Researcher: The target is a GST C-terminal domain-containing protein, with this sequence: MSSSLGPSFSILPTSMTRRASSWKEPAARAQVISWVMWQMGSGPYLGGGFGHFYNYAPVKIEYAVNRFTFETKRQFDVLNNQLKDGRPYLCGDEYTLADIMIWPWYGILALGKMYGDAKTFLDIEESYPHVMKWAHRIAAREPVVRGKKVNKTWGPKEGQLRERHARSDFDTRTEDKLNPDP

The starting design is a 74-residue minibinder: MEDFDFEEFLERIKEADDEDELEFLLMEVNEEMRELWSKGFPGDPEKDSQLQQLFGMVLRRLLDIFFDDDDDDS

A model of the two together, with the target as the first chain:
Amino acid sequence: MSSSLGPSFSILPTSMTRRASSWKEPAARAQVISWVMWQMGSGPYLGGGFGHFYNYAPVKIEYAVNRFTFETKRQFDVLNNQLKDGRPYLCGDEYTLADIMIWPWYGILALGKMYGDAKTFLDIEESYPHVMKWAHRIAAREPVVRGKKVNKTWGPKEGQLRERHARSDFDTRTEDKLNPDP
Amino acid sequence: MEDFDFEEFLERIKEADDEDELEFLLMEVNEEMRELWSKGFPGDPEKDSQLQQLFGMVLRRLLDIFFDDDDDDS
């Protein structure tokens, strides 16, 4: 009930200024930047490694997929452990740059929105429940919902033959799935 | 490779008035970077450089909010 200020007058709503105050402290800032740096070091292995060899590579190289699968699962384990104590966001109660930087890579994957069936392949729903909660929480934020409806196309995939070509190319685009002959 | 419009993105960053818009723009830049990295060779060095510039611009705006007291703007 009482705010951290005690008997002082409520000049500013606590909720309106809380965000700026939390980011001012050097230790909180360093933690946020540390997670930003974690993403910068980890993302290449997710995108250029796992994503490429699992979803885009024209040749299936089992050893490469397995190697990057283990690294990807290690990365999800790091995130899941960070979120295990029930915190809503990576650095605690407040949405920070850490979430903004990490969600477009790991949150979108956790929701099954990239790399084909990778969410199922990696067993994300069962293995990383805290990441799943975090991914859904951020997906439901008003700016993300509003932006996805305005800037993302969920409309017709008119003339995107390149995308259909790549989508059906699991074994080098020689399968009948590769035929965009409608 | 699909051309995202660098100049259009610049204008959106300049016109963004609040943290929520800047957060979404940063997410969009990240999504473009992730897609570029996942597809791999031959890459797109110019788009890569442009995305880094946009990333730096949005991040700077967010850090200004993060370290500045903006309570008096309204």
């Amino acid at each position: 009930m009482s705010s951290s200020l005690g008997p002082s007058f409520s000049i500013l709503p606590t909720s309106m200024t809380r965000r700026a105050s939390s980011w001012k402290e050097p230790a909180a800032r360093a933690q946020v930047i540390s997670w930003v740096m974690w993403q910068m070091g980890s993302g290449p292995y997710l995108g250029g490694g796992f994503g490429h060899f699992y979803n885009y590579a024209p040749v299936k190289i089992e050893y490469a997929v397995n190697r990057f699968t283990f690294e990807t699962k290690r990365q999800f384990d790091v995130l899941n452990n960070q979120l295990k104590d029930g915190r809503p966001y990576l650095c605690g109660d407040e949405y920070t740059l850490a979430d903004i930087m990490i969600w477009p890579w790991y949150g979108i994957l956790a929701l099954g929105k990239m790399y084909g069936d990778a969410k199922t392949f990696l067993d994300i729903e069962e293995s990383y429940p805290h990441v799943m909660k975090w991914a859904h929480r951020i997906a439901a934020r008003e700016p993300v919902v509003r932006g996805k409806k305005v800037n993302k196309t969920w409309g017709p995939k008119e003339g995107q033959l390149r995308e259909r070509h790549a989508r059906s190319d699991f074994d080098t685009r020689t399968e009948d799935k590769l035929n965009p002959d409608p | 490779m699909e051309d995202f419009d660098f100049e259009e993105f610049l204008e959106r960053i300049k016109e963004a008035d609040d943290e929520d818009e800047l957060e979404f723009l940063l997410m969009e830049v990240n999504e473009e970077m992730r897609e570029l990295w996942s597809k791999g060779f031959p890459g797109d060095p110019e788009k890569d450089s442009q995305l880094q510039q946009l990333f730096g611009m949005v991040l700077r705006r967010l850090l200004d909010i993060f370290f500045d007291d903006d309570d008096d703007d309204s």

Where does it sit?

Modeller: Binder helices 2 and 3 cover a mostly helical site. Target L97, I100, M101, P104 and W105 form its nonpolar middle, with R29 and R141 toward the edges. Every structure and outcome here is computed, and none comes from an experiment.

Researcher: Take binder R to Q at position 34, F to I at 66 and F to L at 67. R34 touches target P104, W105 and M114, while F66 and F67 meet target W23 and R29. Is predicted binding enhanced?

Modeller: No, essentially unaltered, so the start remains the parent sequence. Q34 keeps arginine's hydrogen bond to the target's P104 backbone, and I66 and L67 keep their partners, suggesting neither ring is essential.

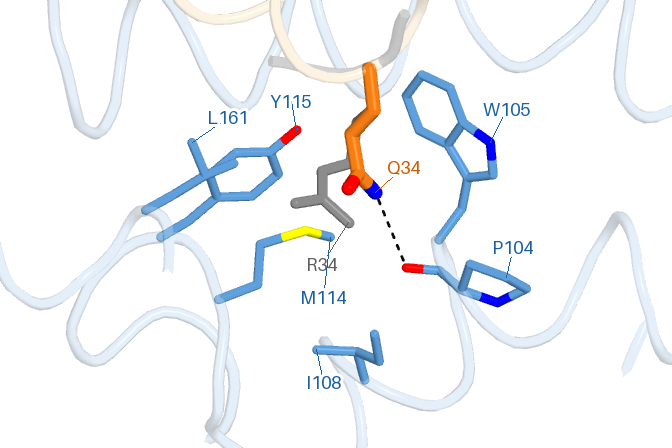
R to Q at position 34, with the old side chain gray, the new orange, and target residues including P104, W105 and M114 blue. Only one of the repeated predictions is pictured each time, with dashes for its possible hydrogen bonds; the text goes by what most predictions agree on, which may be fewer bonds.

Researcher: Consider E to Q at position 19, E to N at 23, L to M at 62 and F to I at 66. E19 has no steady partner, E23 salt-bridges target R141, and L62 and F66 touch target L97 and W23. Should I expect binding to stay intact, or change?

Modeller: Expect a change for the worse, so the parent stays. The candidate cannot be placed reliably. Losing the salt bridge is a plausible but uncertain cause.

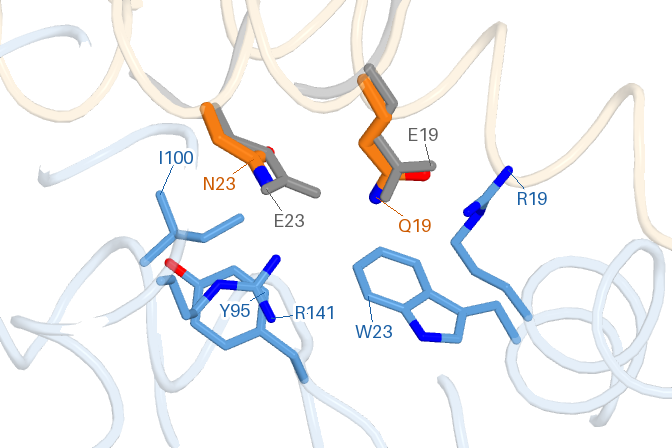
E to N at position 23 and E to Q at 19, laid onto the parent's pose near target Y95, I100 and R141.

Researcher: What's the verdict on E to T at position 23, R to E at 34 and S to F at 38? E23 pairs with target R141, R34 lies against target W105, and S38 hydrogen-bonds to target H52 and Y115.

Modeller: Unfavourable, with weaker predicted binding, so none is kept. The placement is again uncertain. The lost charge, the reversed charge or the bulky ring could each be responsible.

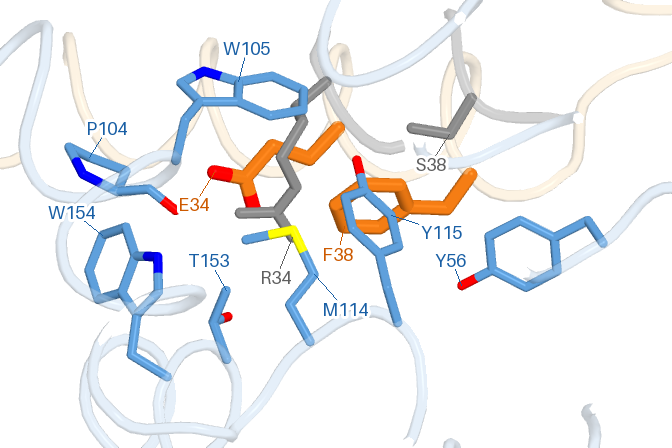
S to F at position 38 and R to E at 34, near target Y56, W105 and Y115.

Researcher: Do N to Y at position 30, M to W at 33, K to I at 39 and L to M at 63 reduce affinity? N30 hydrogen-bonds to target W105, K39 touches target Y56, and M33 and L63 graze target W105 and L97.

Modeller: No, predicted affinity stays about level, and the parent stands. Y30 trades the hydrogen bond for packing against target M101, P104 and W105, perhaps an even exchange. I39 adds a backbone hydrogen bond to target H52, while W33 and M63 make little contact.

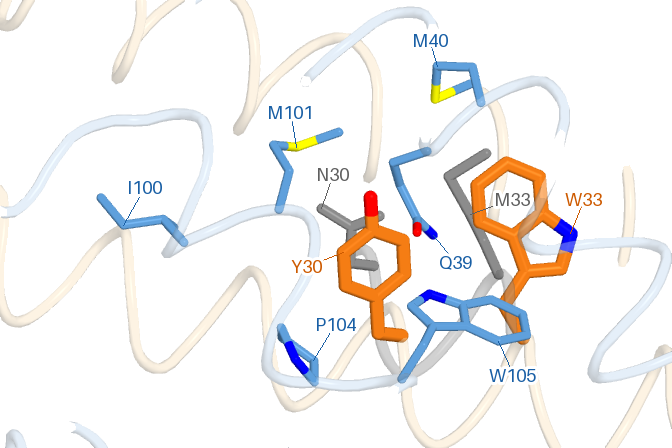
N to Y at position 30 and M to W at 33, near target M101, P104 and W105.

Researcher: Take E to D at position 19, F to L at 24, L to I at 26 and F to K at 66. E19 is free, F24 touches target G147, L26 target I100 and M101, and F66 target W23. Tighter or looser?

Modeller: Neither; modelled affinity roughly matches the parent, which stays. L24 and K66 keep those partners, and I26 keeps target I100. These positions seem tolerant.

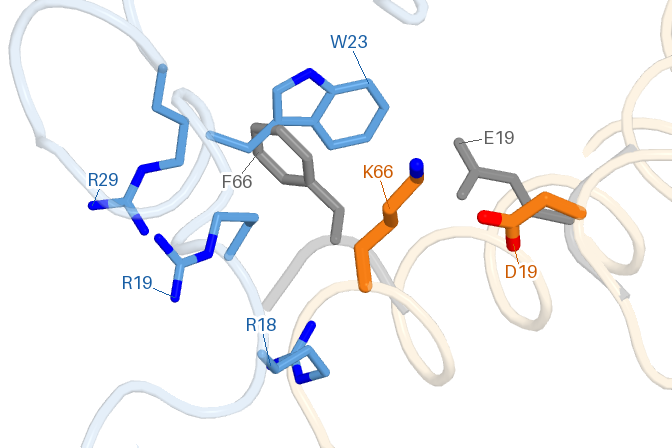
F to K at position 66 and E to D at 19, near target R19, W23 and R29.

Researcher: Is binding enhanced by D to N at position 3, L to I at 26 and N to S at 30? D3 has no steady contact, L26 touches target I100 and M101, and N30 target P104 and W105.

Modeller: Yes, enhanced in the prediction, and this becomes the parent sequence. The binder shifts, I26 rests on target M101, and S30 both hydrogen-bonds to and packs against target W105. Serine may let the helix settle closer, though its effect isn't isolated.

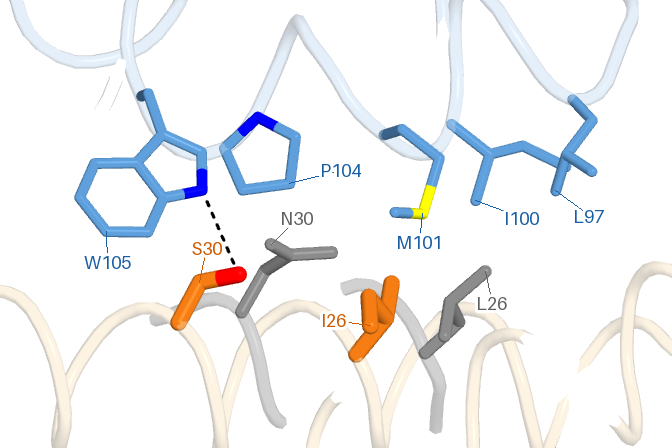
N to S at position 30 and L to I at 26, near target M101 and W105.

Researcher: Consider E to D at position 8, S to G at 38, F to Y at 55 and F to D at 67. E8 is free, S38 touches target G47, G51, H52, Y56 and Y115, F55 target M101, and F67 target W23, R29, V32 and I33. Should I expect binding to change?

Modeller: Yes, for the better by prediction, and all four carry forward. D67 salt-bridges target R29, Y55 adds target M40, and G38 keeps only the backbone hydrogen bond to target H52. The charge pair and added packing may outweigh the lost contacts.

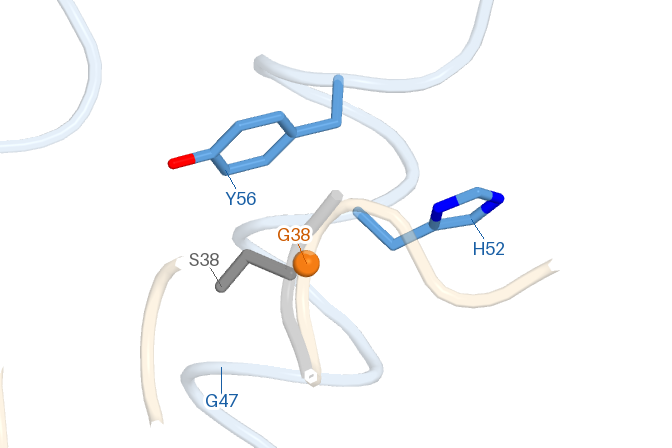
S to G at position 38, with the old binder laid onto the new pose near target G47, H52 and Y56.

Researcher: What's the verdict on L to E at position 59, L to V at 63 and I to V at 65? L59 touches target V36, L97 and M101, L63 target L97, and I65 nothing steadily.

Modeller: Neutral. Computed binding is about unchanged, so the parent stays. E59 retains only target M101, and V63 moves to target W23. New contacts elsewhere, with target P143 and I108, may compensate.

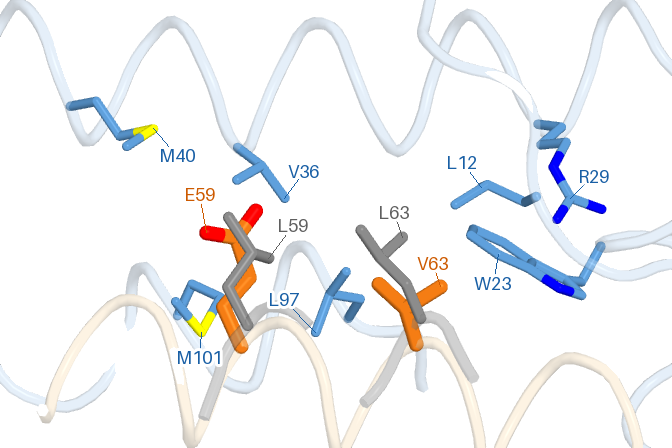
L to E at position 59 and L to V at 63, near target W23, V36, L97 and M101.

Researcher: Do F to Y at position 9, E to Q at 19 and F to L at 66 reduce affinity? F9 is off the interface, E19 now touches target I100, and F66 target W23 and L97.

Modeller: No, they raise predicted affinity and are kept. Their partners stay the same, while a shift brings binder D20 against target P143. The contacts don't clearly explain the gain.

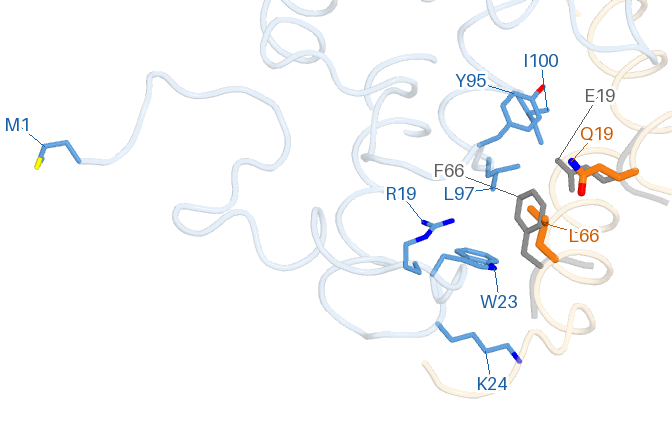
F to L at position 66 and E to Q at 19, near target W23, L97 and I100.

Researcher: Take E to D at position 2, F to V at 24, R to M at 34 and G to M at 56. Of these, only R34 now has steady contacts, with target P104, W105 and M114. Tighter or looser than the parent?

Modeller: Tighter, as modelled, making this the parent. M34 loses the hydrogen bond but lies against target W105 and M114, M56 reaches target M40, and V24 grazes the surface. Binder E23 also regains its salt bridge to target R141. The methionines probably suit their nonpolar neighbours.

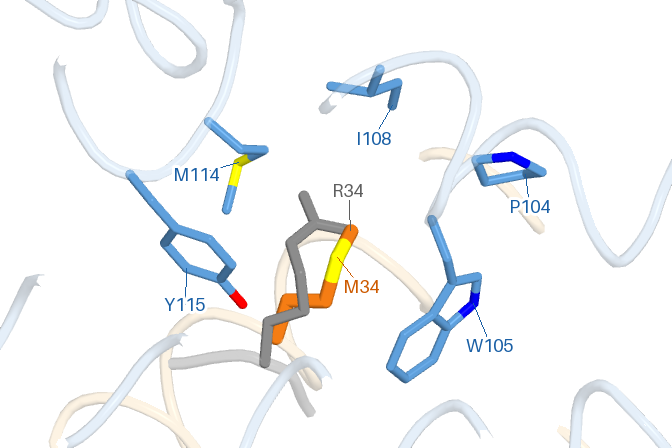
R to M at position 34, near target P104, W105 and M114.

Researcher: Is binding enhanced by E to M at position 23, S to P at 30, D to S at 69 and D to T at 70? E23 bonds to target Y95 and R141, and S30 to target W105. D69 grazes target R18, and D70 touches target K24.

Modeller: No, predicted binding is greatly diminished, and the parent stays. M23 keeps only target I100, and P30 touches target P104 and W105 without a hydrogen bond. S69 is free and T70 adds target W23. The lost polar bonds are likely costly, and proline may strain the helix.

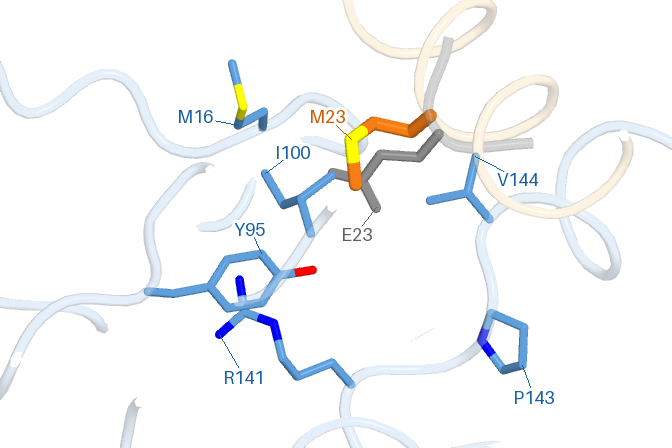
E to M at position 23, near target Y95, I100 and R141.

Researcher: Should I expect F to A at position 41 and L to I at 63 to leave binding intact? F41 is a loop residue without a steady partner, and L63 touches target W23 and L97.

Modeller: Expect a change for the better; both are kept. I63 has the same partners, and binder D67 gains a backbone hydrogen bond to target K24. Isoleucine's shape may fit better, but the loop mutation could also contribute.

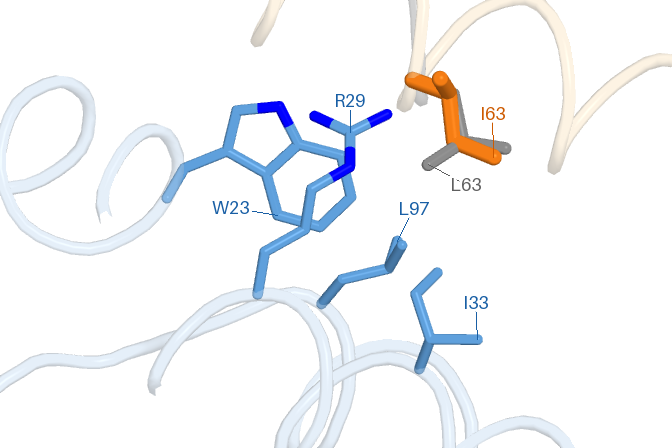
L to I at position 63, near target W23 and L97.

Researcher: What's the verdict on E to L at position 28, E to D at 31 and L to K at 66? Both glutamates skim the target around N151, and L66 touches target W23.

Modeller: Neutral in the prediction, so none is kept. L28 meets target N151, D31 hydrogen-bonds to target T153, and K66 salt-bridges target E94. Binder L59 and D67 each lose a contact, possibly cancelling those gains.

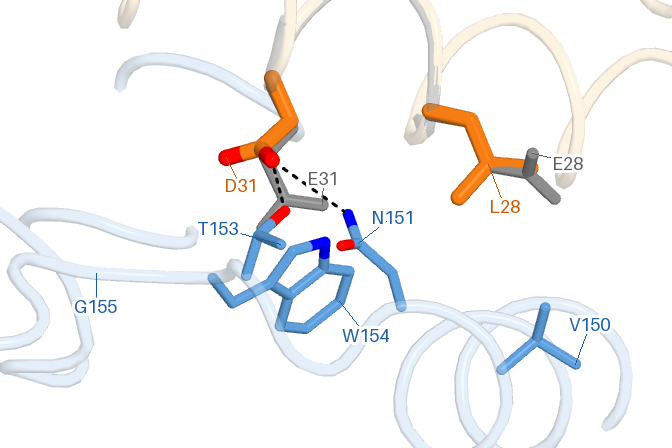
E to D at position 31 and E to L at 28, near target N151 and T153.

Researcher: Do Q to M at position 19, E to R at 21 and L to M at 62 reduce affinity? Q19 touches target I100, E21 grazes target R146, and L62 meets target L97 and I100.

Modeller: No, they leave computed affinity much as it is, and the parent stands. M62 keeps both partners, apparently a fair substitute, while M19 and R21 make little or no contact. Binder D20 loses both attraction to target R141 and repulsion from target E142, which may balance.

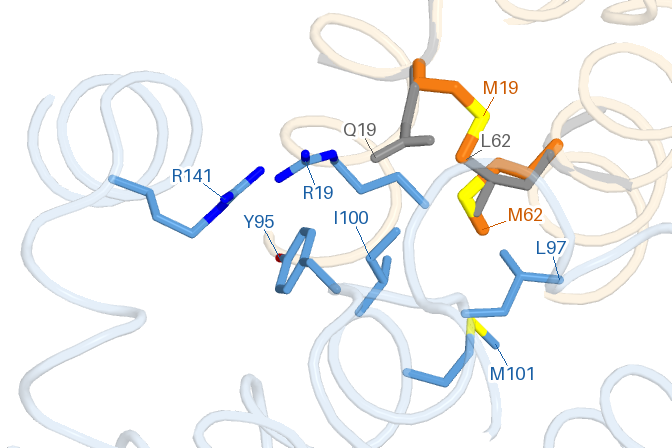
L to M at position 62 and Q to M at 19, near target L97 and I100.

Researcher: Take E to L at position 23, L to F at 62 and D to K at 67. E23 and D67 pair with target R141 and R29, and L62 touches target L97 and I100. Tighter or looser?

Modeller: Far looser, as predicted, so the parent stays. F62 keeps its partners, but L23 moves to target P143 and V144, and K67 merely brushes target W23. Removing both acids from beside the arginines is the likely cause.

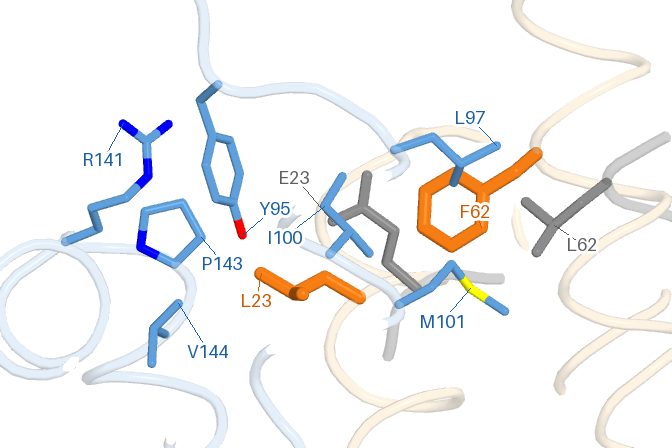
E to L at position 23 and L to F at 62, near target L97, I100 and R141.

Researcher: Is binding enhanced by M to V at position 27, E to M at 31, P to E at 42 and Q to R at 52? M27 touches target W103, P104, V144 and G147, E31 skims target N151 and T153, and the others lack steady partners.

Modeller: Yes, predicted binding is enhanced, and all four are kept. V27 swaps target V144 for K148, and M31 reaches target I108 and K148, while E42 and R52 stay free. Binder S30, M34 and W37 gain contacts too, suggesting helix 2 sits more snugly.

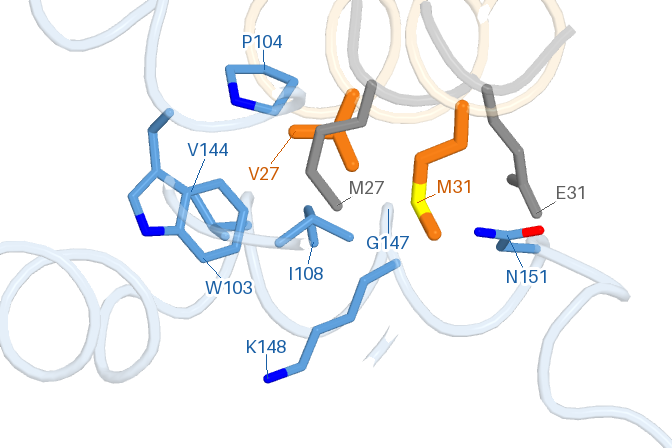
M to V at position 27 and E to M at 31, near target W103, I108 and K148.

Researcher: Which design is best overall?

Modeller: That candidate, predicted to bind far better than the start, with a confidently modelled interface: MDNFDFEDYLERIKEADDQDELEVLIVEVSMEMMELWGKGAEGDPEKDSQLRQLYMMVLRRLIDILDDDDDDDS

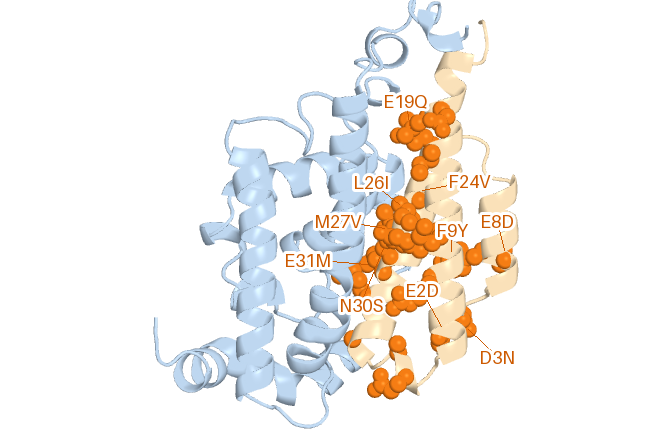
The whole final complex, with the target pale blue, the binder pale orange and side chains differing from the start as orange spheres.

Researcher: What does this target want from a binder?

Modeller: The predictions favour a nonpolar centre flanked by acids, although the mutations come in groups, so individual roles are inferred. On helix 2, they favour small, hydrogen-bonding S30 against target W105, with nonpolar I26, V27, M31, M34 and W37 covering the surrounding surface. On helix 3, they favour Y55 and M56 at target M40, and aliphatic side chains at 59, 62, 63 and 66 along target L97 and W23. Position 66 is tolerant, and extra polar bonds at the rim need not help.

At the flanks, they favour binder E23 facing target Y95 and R141, and binder D67 facing target R29. Every candidate replacing E23 fares worse, so avoid losing that glutamate. Proline at 30 and lysine at 67 are also best avoided, though each appears only alongside that loss.